User: The target is a DUF1330 domain-containing protein: MSKGYWVVAYRSISDPAKSAAYVKLAVPVVEKAKGRFLTLGGQVVAHEAGVAERTVVIEFDSFELAVATHDSEDYQKALTVLGDGADRDFRIVEGAD
The starting binder is this nanobody: EVQLVESGGGVVQPGRSLRLSCAASGFISFILISSWVRQAPGKGLEWIGDIFGRSDTAYNPSLKSLVTISRDDSTNTLYLQMNSLRAEDTAIYYCAKFVIVGNKVKELWGKGTLVTVSS
Where do they meet?

Advisor: Every structure and outcome here is computed, not measured. Numbering is sequential along each chain, with no antibody scheme. The nanobody covers a helical stretch of the target, Pro16 to Glu31, and neighbouring loops bearing Phe37, Leu40, Gly41 and Arg54. Of its binding loops, CDR3 lies against the helical stretch, CDR2 hydrogen-bonds to the backbone of target Leu40 and Gly41, and CDR1 spans both regions. Each chain has its own Arg54.

User: How does the first trial fare, with Ile31Leu in CDR1 and Gly53Phe in CDR2?

Advisor: Predicted binding is greatly reduced from the start. Both original residues graze target Leu40, and Gly53 also brushes target Gly41. The variant cannot be placed reliably. A bulky ring may not fit where glycine sits, though either swap could be responsible.

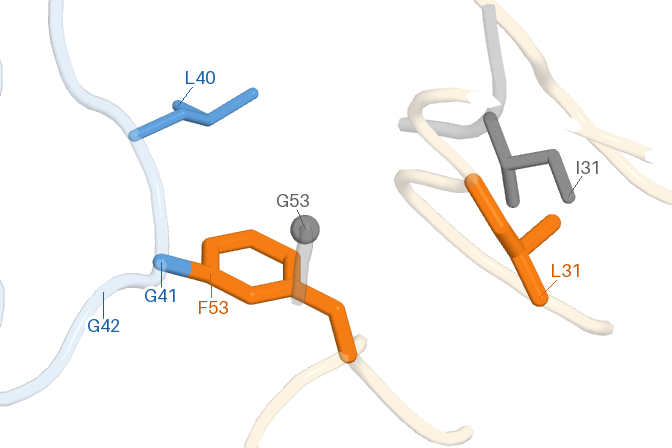
Gly53Phe and Ile31Leu near target Leu40, Gly41 and Gly42, with old side chains gray, new ones orange and target residues blue. In every panel, a dashed line is a polar contact in that particular model; the discussion ignores those that don't recur across predictions.

User: What about Ile33Asp in CDR1?

Advisor: It comes out far behind in the prediction. Isoleucine rests against target Ala20, Val23 and Lys24, whereas aspartate forms a salt bridge with target Arg54 in a different pose. The new charge pair apparently cannot replace nonpolar contact with the helix.

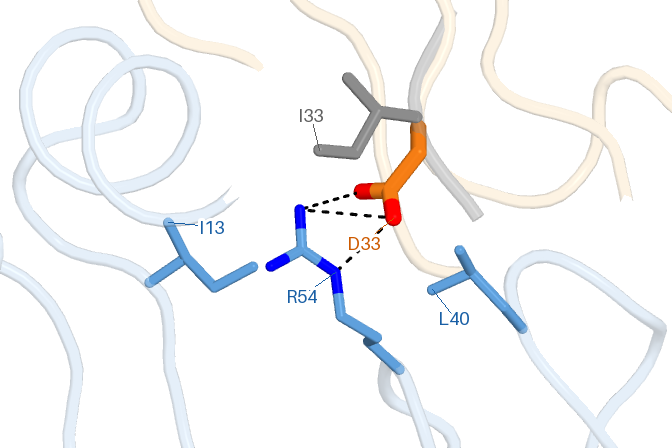
Ile33Asp near target Ile13, Leu40 and Arg54, with the old binder laid onto the new pose.

User: And Arg54Asn in the binder's CDR2?

Advisor: Predicted binding is sharply reduced. The arginine shares a backbone hydrogen bond with target Leu40, and with asparagine no dependable pose emerges. Since that bond does not involve the side chain, the contacts do not explain the loss.

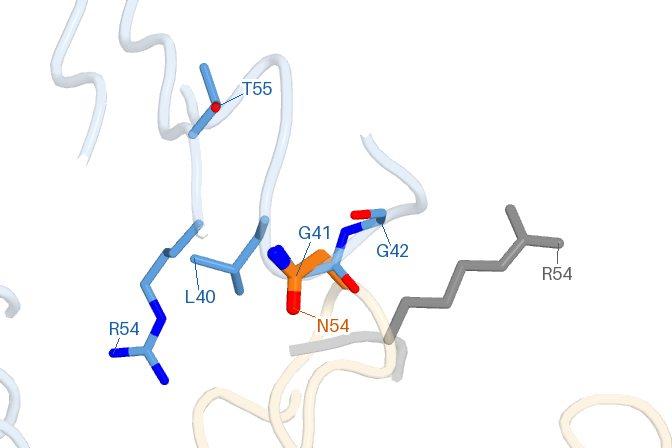
Arg54Asn laid onto the earlier pose, near target Leu40, Gly41 and Gly42.

User: What happens with Gly53Pro in CDR2 and Ile100Asn in CDR3?

Advisor: The pair falls far behind in the prediction. Proline only brushes target Gly41, while position 100 leaves target Glu31 for faint contact with Phe37 and Leu40. The pose shifts, giving binder Asp50 a salt bridge to target Lys24 but costing CDR1 contacts with Val27 and Phe37. Proline's rigidity may distort CDR2, although neither swap is isolated.

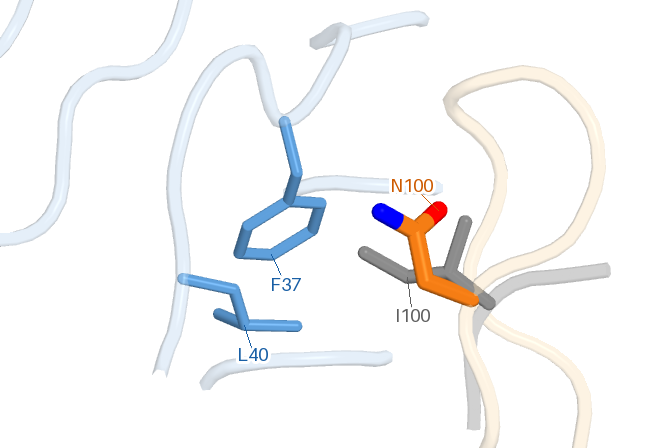
Ile100Asn near target Phe37 and Leu40, with the old binder laid onto the new pose.

User: How does Asp56Leu in CDR2 do?

Advisor: Predicted binding is reduced. Aspartate makes a backbone hydrogen bond with target Gly41 and a salt bridge with target Arg54. Leucine instead meets target Ile13 and Pro16 in a shifted pose, and binder Phe52 loses target Leu40 and Gly41. The negative charge probably helps position CDR2.

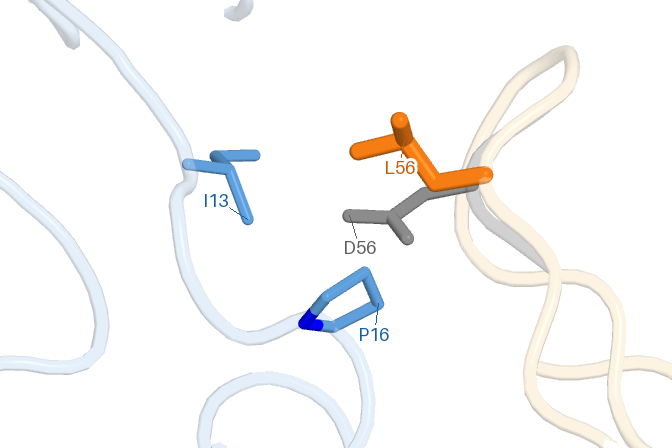
Asp56Leu near target Ile13 and Pro16, with the old binder laid onto the new pose.

User: What of Phe52His in CDR2 with Val105Met in CDR3?

Advisor: This trial ends far behind in the prediction. Phenylalanine nestles among target Val23, Leu40, Gly41, Arg54 and Val56. The more polar histidine hydrogen-bonds to target Pro16 and Arg54, and the shifted CDR2 loses backbone bonds to Leu40 and Gly41. Methionine keeps valine's contact with target Pro28 and adds Val27, so histidine seems the likelier cause.

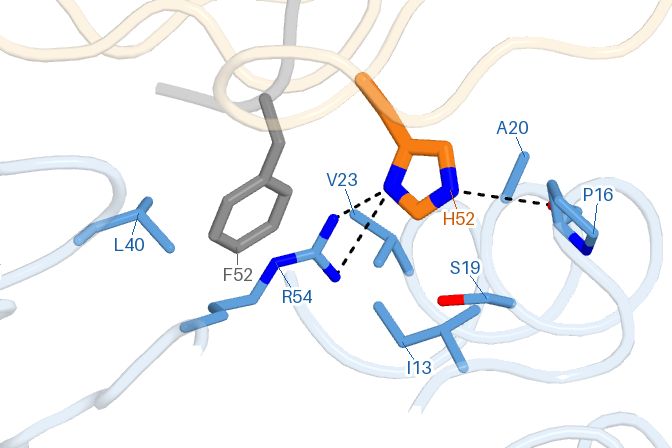
Phe52His among target Pro16, Ser19, Val23, Leu40 and Arg54.

User: And Leu32Tyr in CDR1 with Ser55Arg in CDR2?

Advisor: Predicted binding is improved, and this design replaces the start as the current lead. Tyrosine retains leucine's contact with target Val27, though not Phe37. Arginine keeps the backbone bond to target Gly41, drops serine's additional bond there and lies against Gly42. The larger side chains may cover more surface, but the credit cannot be divided.

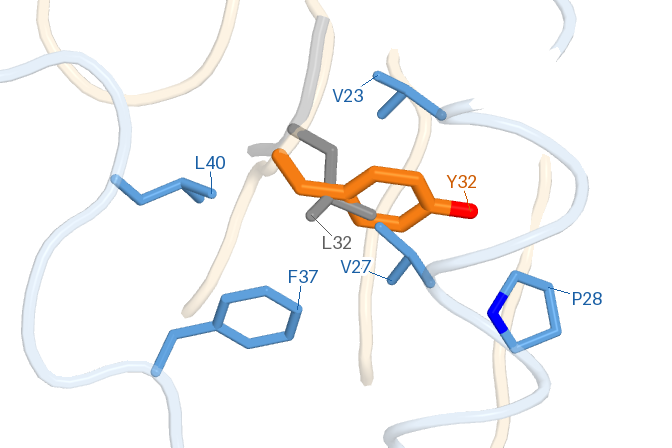
Leu32Tyr near target Val27, Phe37 and Leu40.

User: From there, what do Tyr32Ile and Phe52Lys do?

Advisor: They leave predicted binding greatly reduced. Isoleucine touches target Phe37 and Leu40 as well as Val27, but lysine gives up the ring's nonpolar contacts and puts a positive charge beside target Arg54. The pose shifts, separating the binder's framework Trp47 from target Pro16. Charge repulsion plausibly contributes.

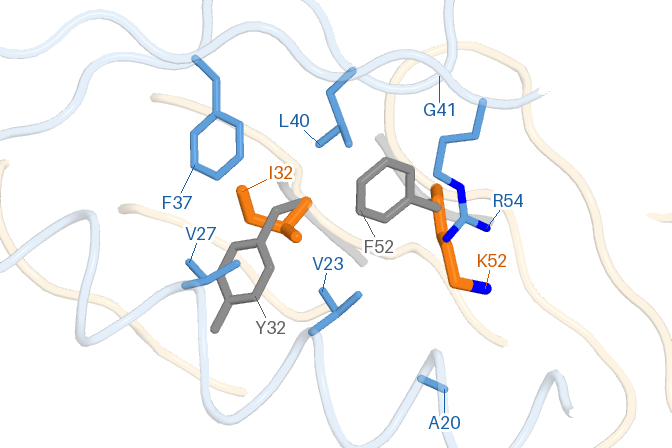
Phe52Lys and Tyr32Ile near target Val23, Val27, Phe37, Leu40 and Arg54.

User: How about the binder swaps Arg54Asn and Ile100Met together?

Advisor: The prediction puts them far behind the current lead. The original residues contact target Leu40 and Glu31 respectively, and the variant has no trustworthy placement. Arg54Asn does similar damage alone, so this says little about methionine.

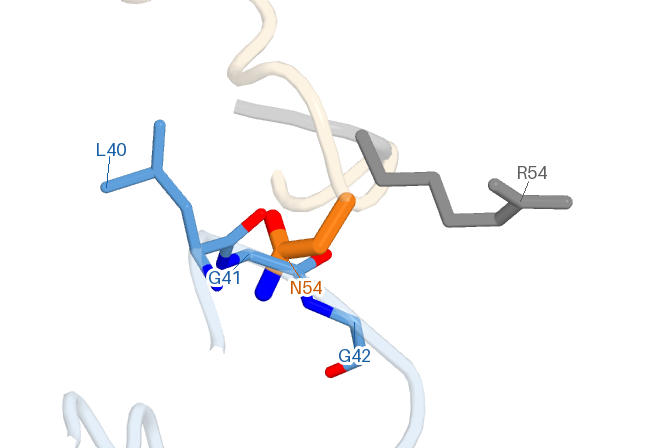
Arg54Asn overlaid on the earlier pose, beside target Leu40, Gly41 and Gly42.

User: What if the binder takes Tyr32Lys and Arg54Tyr?

Advisor: Predicted binding is reduced. Position 32 loses target Val27 and only skims Leu40, while position 54 trades its backbone bond with target Leu40 for a glancing touch on Gly41. Binder Phe52 also loses target Gly41 and Val56, suggesting that both loops sit less snugly.

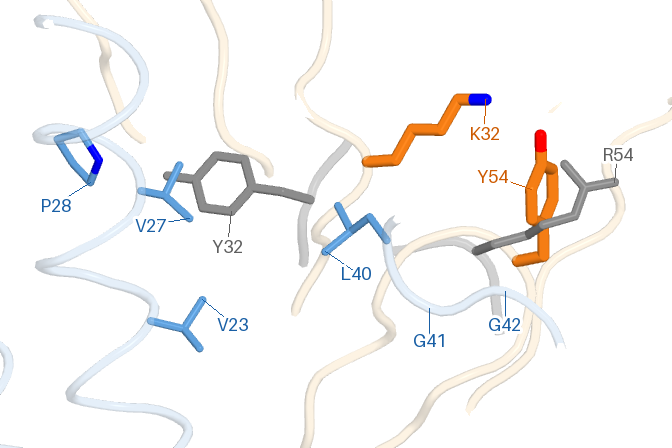
Tyr32Lys and Arg54Tyr near target Val27, Leu40 and Gly41.

User: And Phe52Pro with Asp56Asn, both in CDR2?

Advisor: That variant lands far behind in the prediction. No reliable pose is found, so its contacts are unknown. The swaps remove both the ring and the negative charge that meet target Arg54, and either loss could unseat the loop.

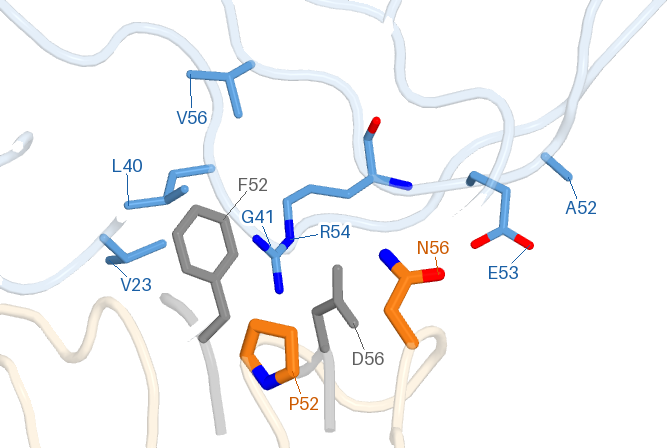
Phe52Pro and Asp56Asn near target Val23, Leu40, Gly41, Arg54 and Val56.

User: What comes of Arg54Val and Ala58Met in the same loop?

Advisor: Predicted binding is essentially unchanged, so neither is kept. Valine preserves the backbone bond to target Leu40 and touches Gly42. Methionine reaches target Ile13 and Pro16, where alanine only grazes Pro16, yet the extra contact brings no clear gain. Binder position 54 evidently can do without arginine, at least in this pairing.

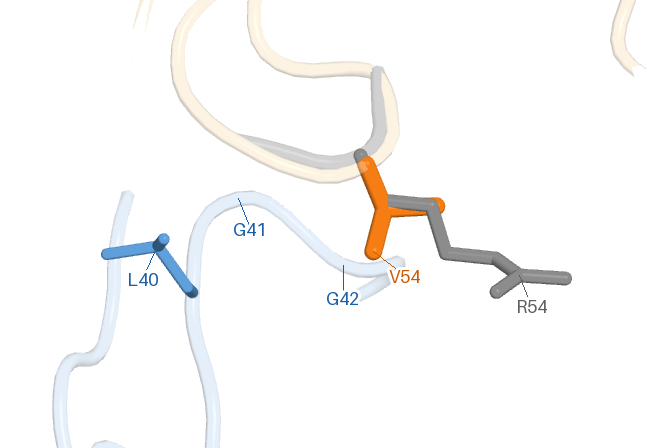
Arg54Val beside target Leu40, Gly41 and Gly42.

User: How do Phe52Glu and Ile100Tyr fare?

Advisor: Predicted binding is heavily reduced. Glutamate still touches target Val23 and gains a salt bridge with target Arg54, but loses Leu40, Gly41 and Val56. Tyrosine meets target Glu31 as isoleucine does. The likely reading is that the largely nonpolar pocket prefers phenylalanine even to a complementary charge.

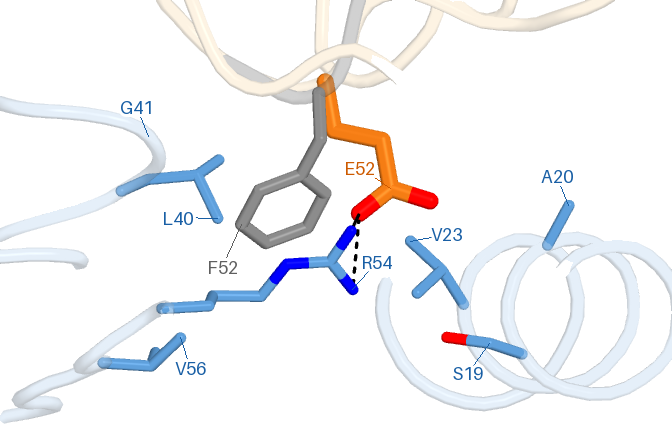
Phe52Glu among target Val23, Leu40, Gly41, Arg54 and Val56.

User: What about Arg55Gly in CDR2?

Advisor: It comes out about level in the prediction, and the current lead keeps Arg55. Glycine maintains the backbone bond to target Gly41 but loses Gly42, and binder Ile33 slips off target Lys24. The backbone seems to matter most here, hinting that Tyr32 drives the earlier gain.

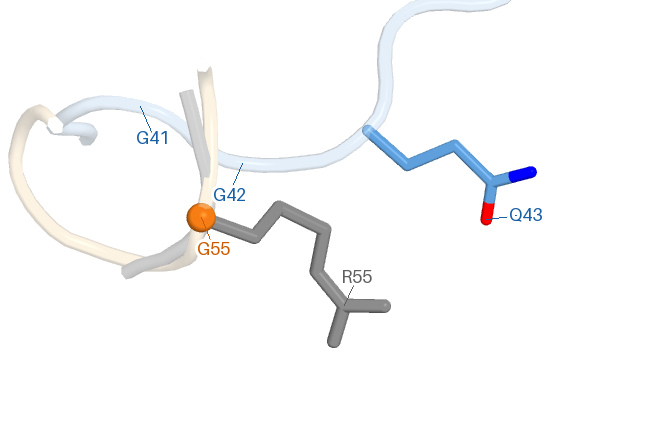
Arg55Gly beside target Gly41, Gly42 and Gln43.

User: And Asp56Lys next door?

Advisor: Predicted binding is greatly reduced. The aspartate that pairs with target Arg54 is gone, and the binder's position becomes uncertain. Lysine probably turns attraction into repulsion, which fits a larger setback than with neutral leucine.

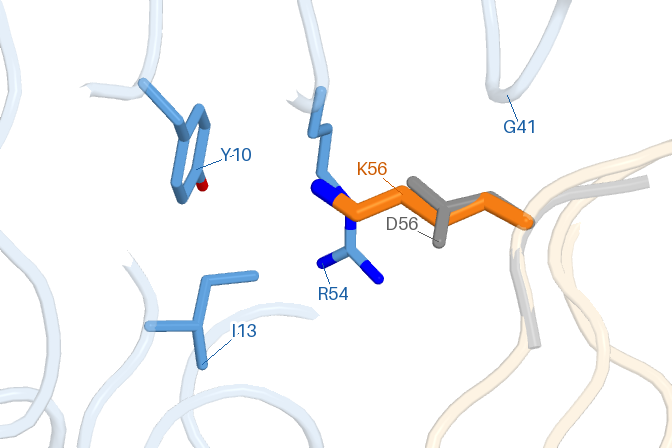
Asp56Lys laid onto the earlier pose, near target Ile13, Gly41 and Arg54.

User: What does Ile100Phe in CDR3 do?

Advisor: It comes out ahead in the prediction and joins the current lead. Both side chains lie against target Glu31, so the contacts alone do not explain the gain. A flat ring may cover the nonpolar stem of that glutamate better.

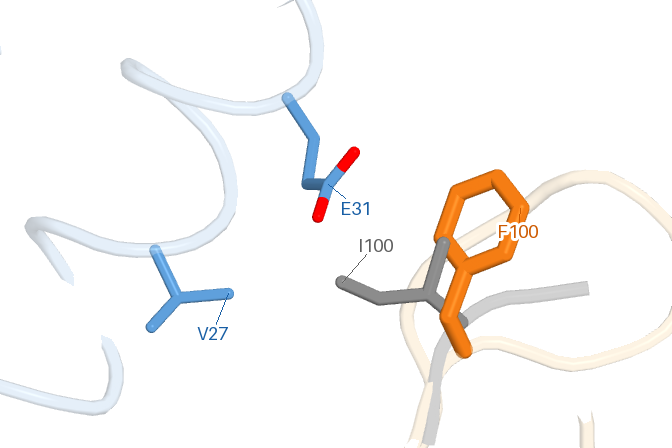
Ile100Phe near target Val27 and Glu31.

User: How about Thr57Ile in CDR2 with Phe98Leu in CDR3?

Advisor: Predicted binding is improved, and both swaps are carried forward. Neither residue at 57 touches the target consistently. Phenylalanine at 98 meets target Lys24, Val27 and Pro28, while leucine keeps only Val27. Binder Ile33 exchanges target Lys24 for Ala20, and binder Trp47 gains Ala17 and Ala20. The smaller residue may let the binder settle against the helix, though Ile57 could act indirectly.

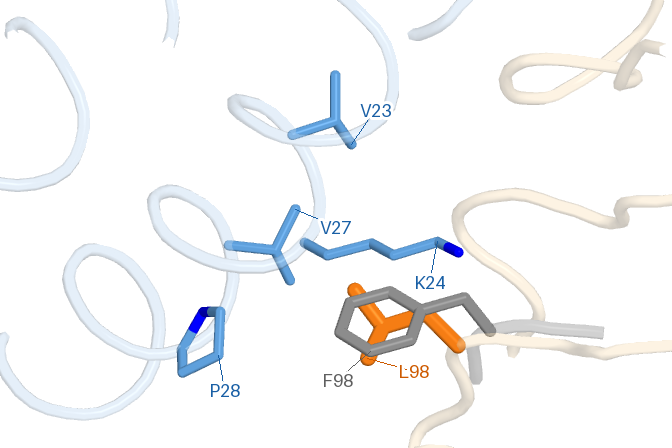
Phe98Leu near target Val23, Lys24, Val27 and Pro28.

User: And Val105Ala in CDR3?

Advisor: Predicted binding stays about the same, so valine remains. Alanine keeps contact with target Pro28 and Glu31 and loses Val27, which suggests that this particular contact contributes little.

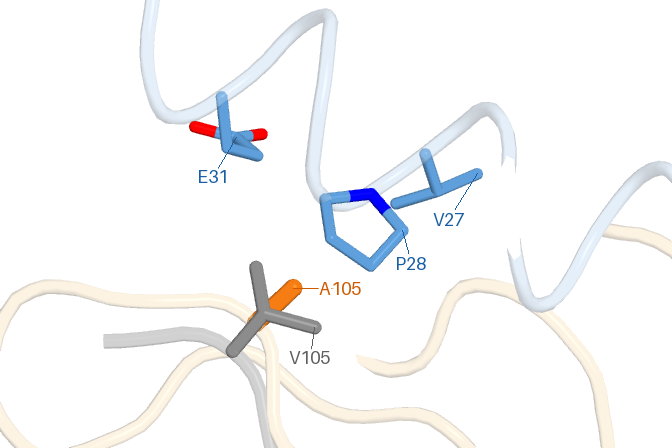
Val105Ala near target Val27, Pro28 and Glu31.

User: What happens with Arg54Ser and Asp56Lys in CDR2?

Advisor: They trail far behind the current lead in the prediction. The original residues supply backbone bonds to target Leu40 and Gly41 and the salt bridge to target Arg54, while the variant yields no credible pose. Asp56Lys alone is similarly damaging, so serine's effect is unclear.

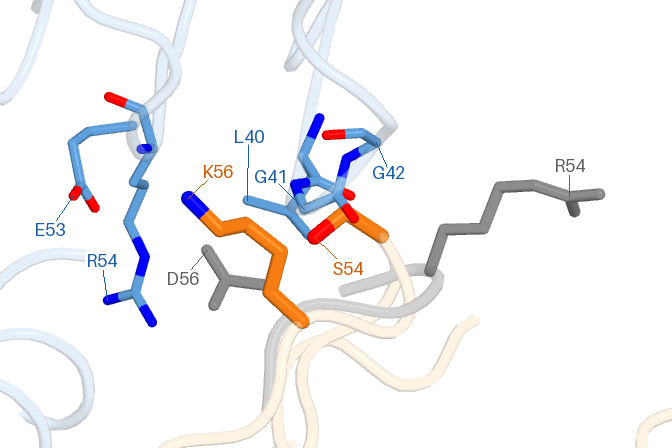
Arg54Ser and Asp56Lys laid onto the earlier pose, near target Leu40, Gly41 and Arg54.

User: Which design is best overall?

Advisor: The one carrying Leu32Tyr, Ser55Arg, Thr57Ile, Phe98Leu and Ile100Phe, which is far ahead of the start in the prediction and has a confidently modelled interface. Its sequence is: EVQLVESGGGVVQPGRSLRLSCAASGFISFIYISSWVRQAPGKGLEWIGDIFGRRDIAYNPSLKSLVTISRDDSTNTLYLQMNSLRAEDTAIYYCAKLVFVGNKVKELWGKGTLVTVSS

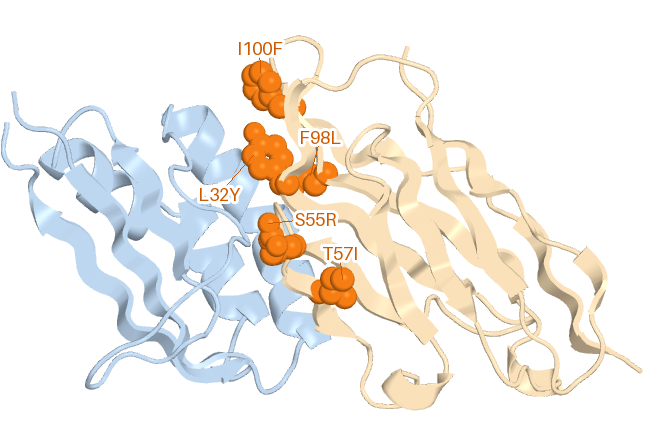
The whole final complex, with the target pale blue, the binder pale orange and side chains that differ from the start as orange spheres.

User: What does this target want from a binder?

Advisor: The predictions favor a CDR2 with phenylalanine at 52, filling the pocket around target Val23, Leu40 and Val56, and aspartate at 56, pairing with target Arg54. Binder positions 54 to 56 also bond to the backbone of target Leu40 and Gly41. Position 55 tolerates glycine, while 54 is more selective, accepting arginine or, alongside Met58, valine.

Along the target's helical stretch, they favor mostly nonpolar contact from binder Ile33, Trp47 and Leu98, with valine or alanine at 105 and phenylalanine over isoleucine at 100. In the final model, binder Tyr32 touches target Val27, Phe37 and Leu40 and hydrogen-bonds to Glu31, while binder Glu107 pairs with target Lys24.

They disfavor aspartate at binder position 33, asparagine at 54, and leucine or especially lysine at 56. Replacing binder Phe52 or Gly53 also looks risky, although that evidence comes entirely from paired swaps. A new salt bridge does not rescue predicted binding in any trial that sacrifices the established nonpolar contacts.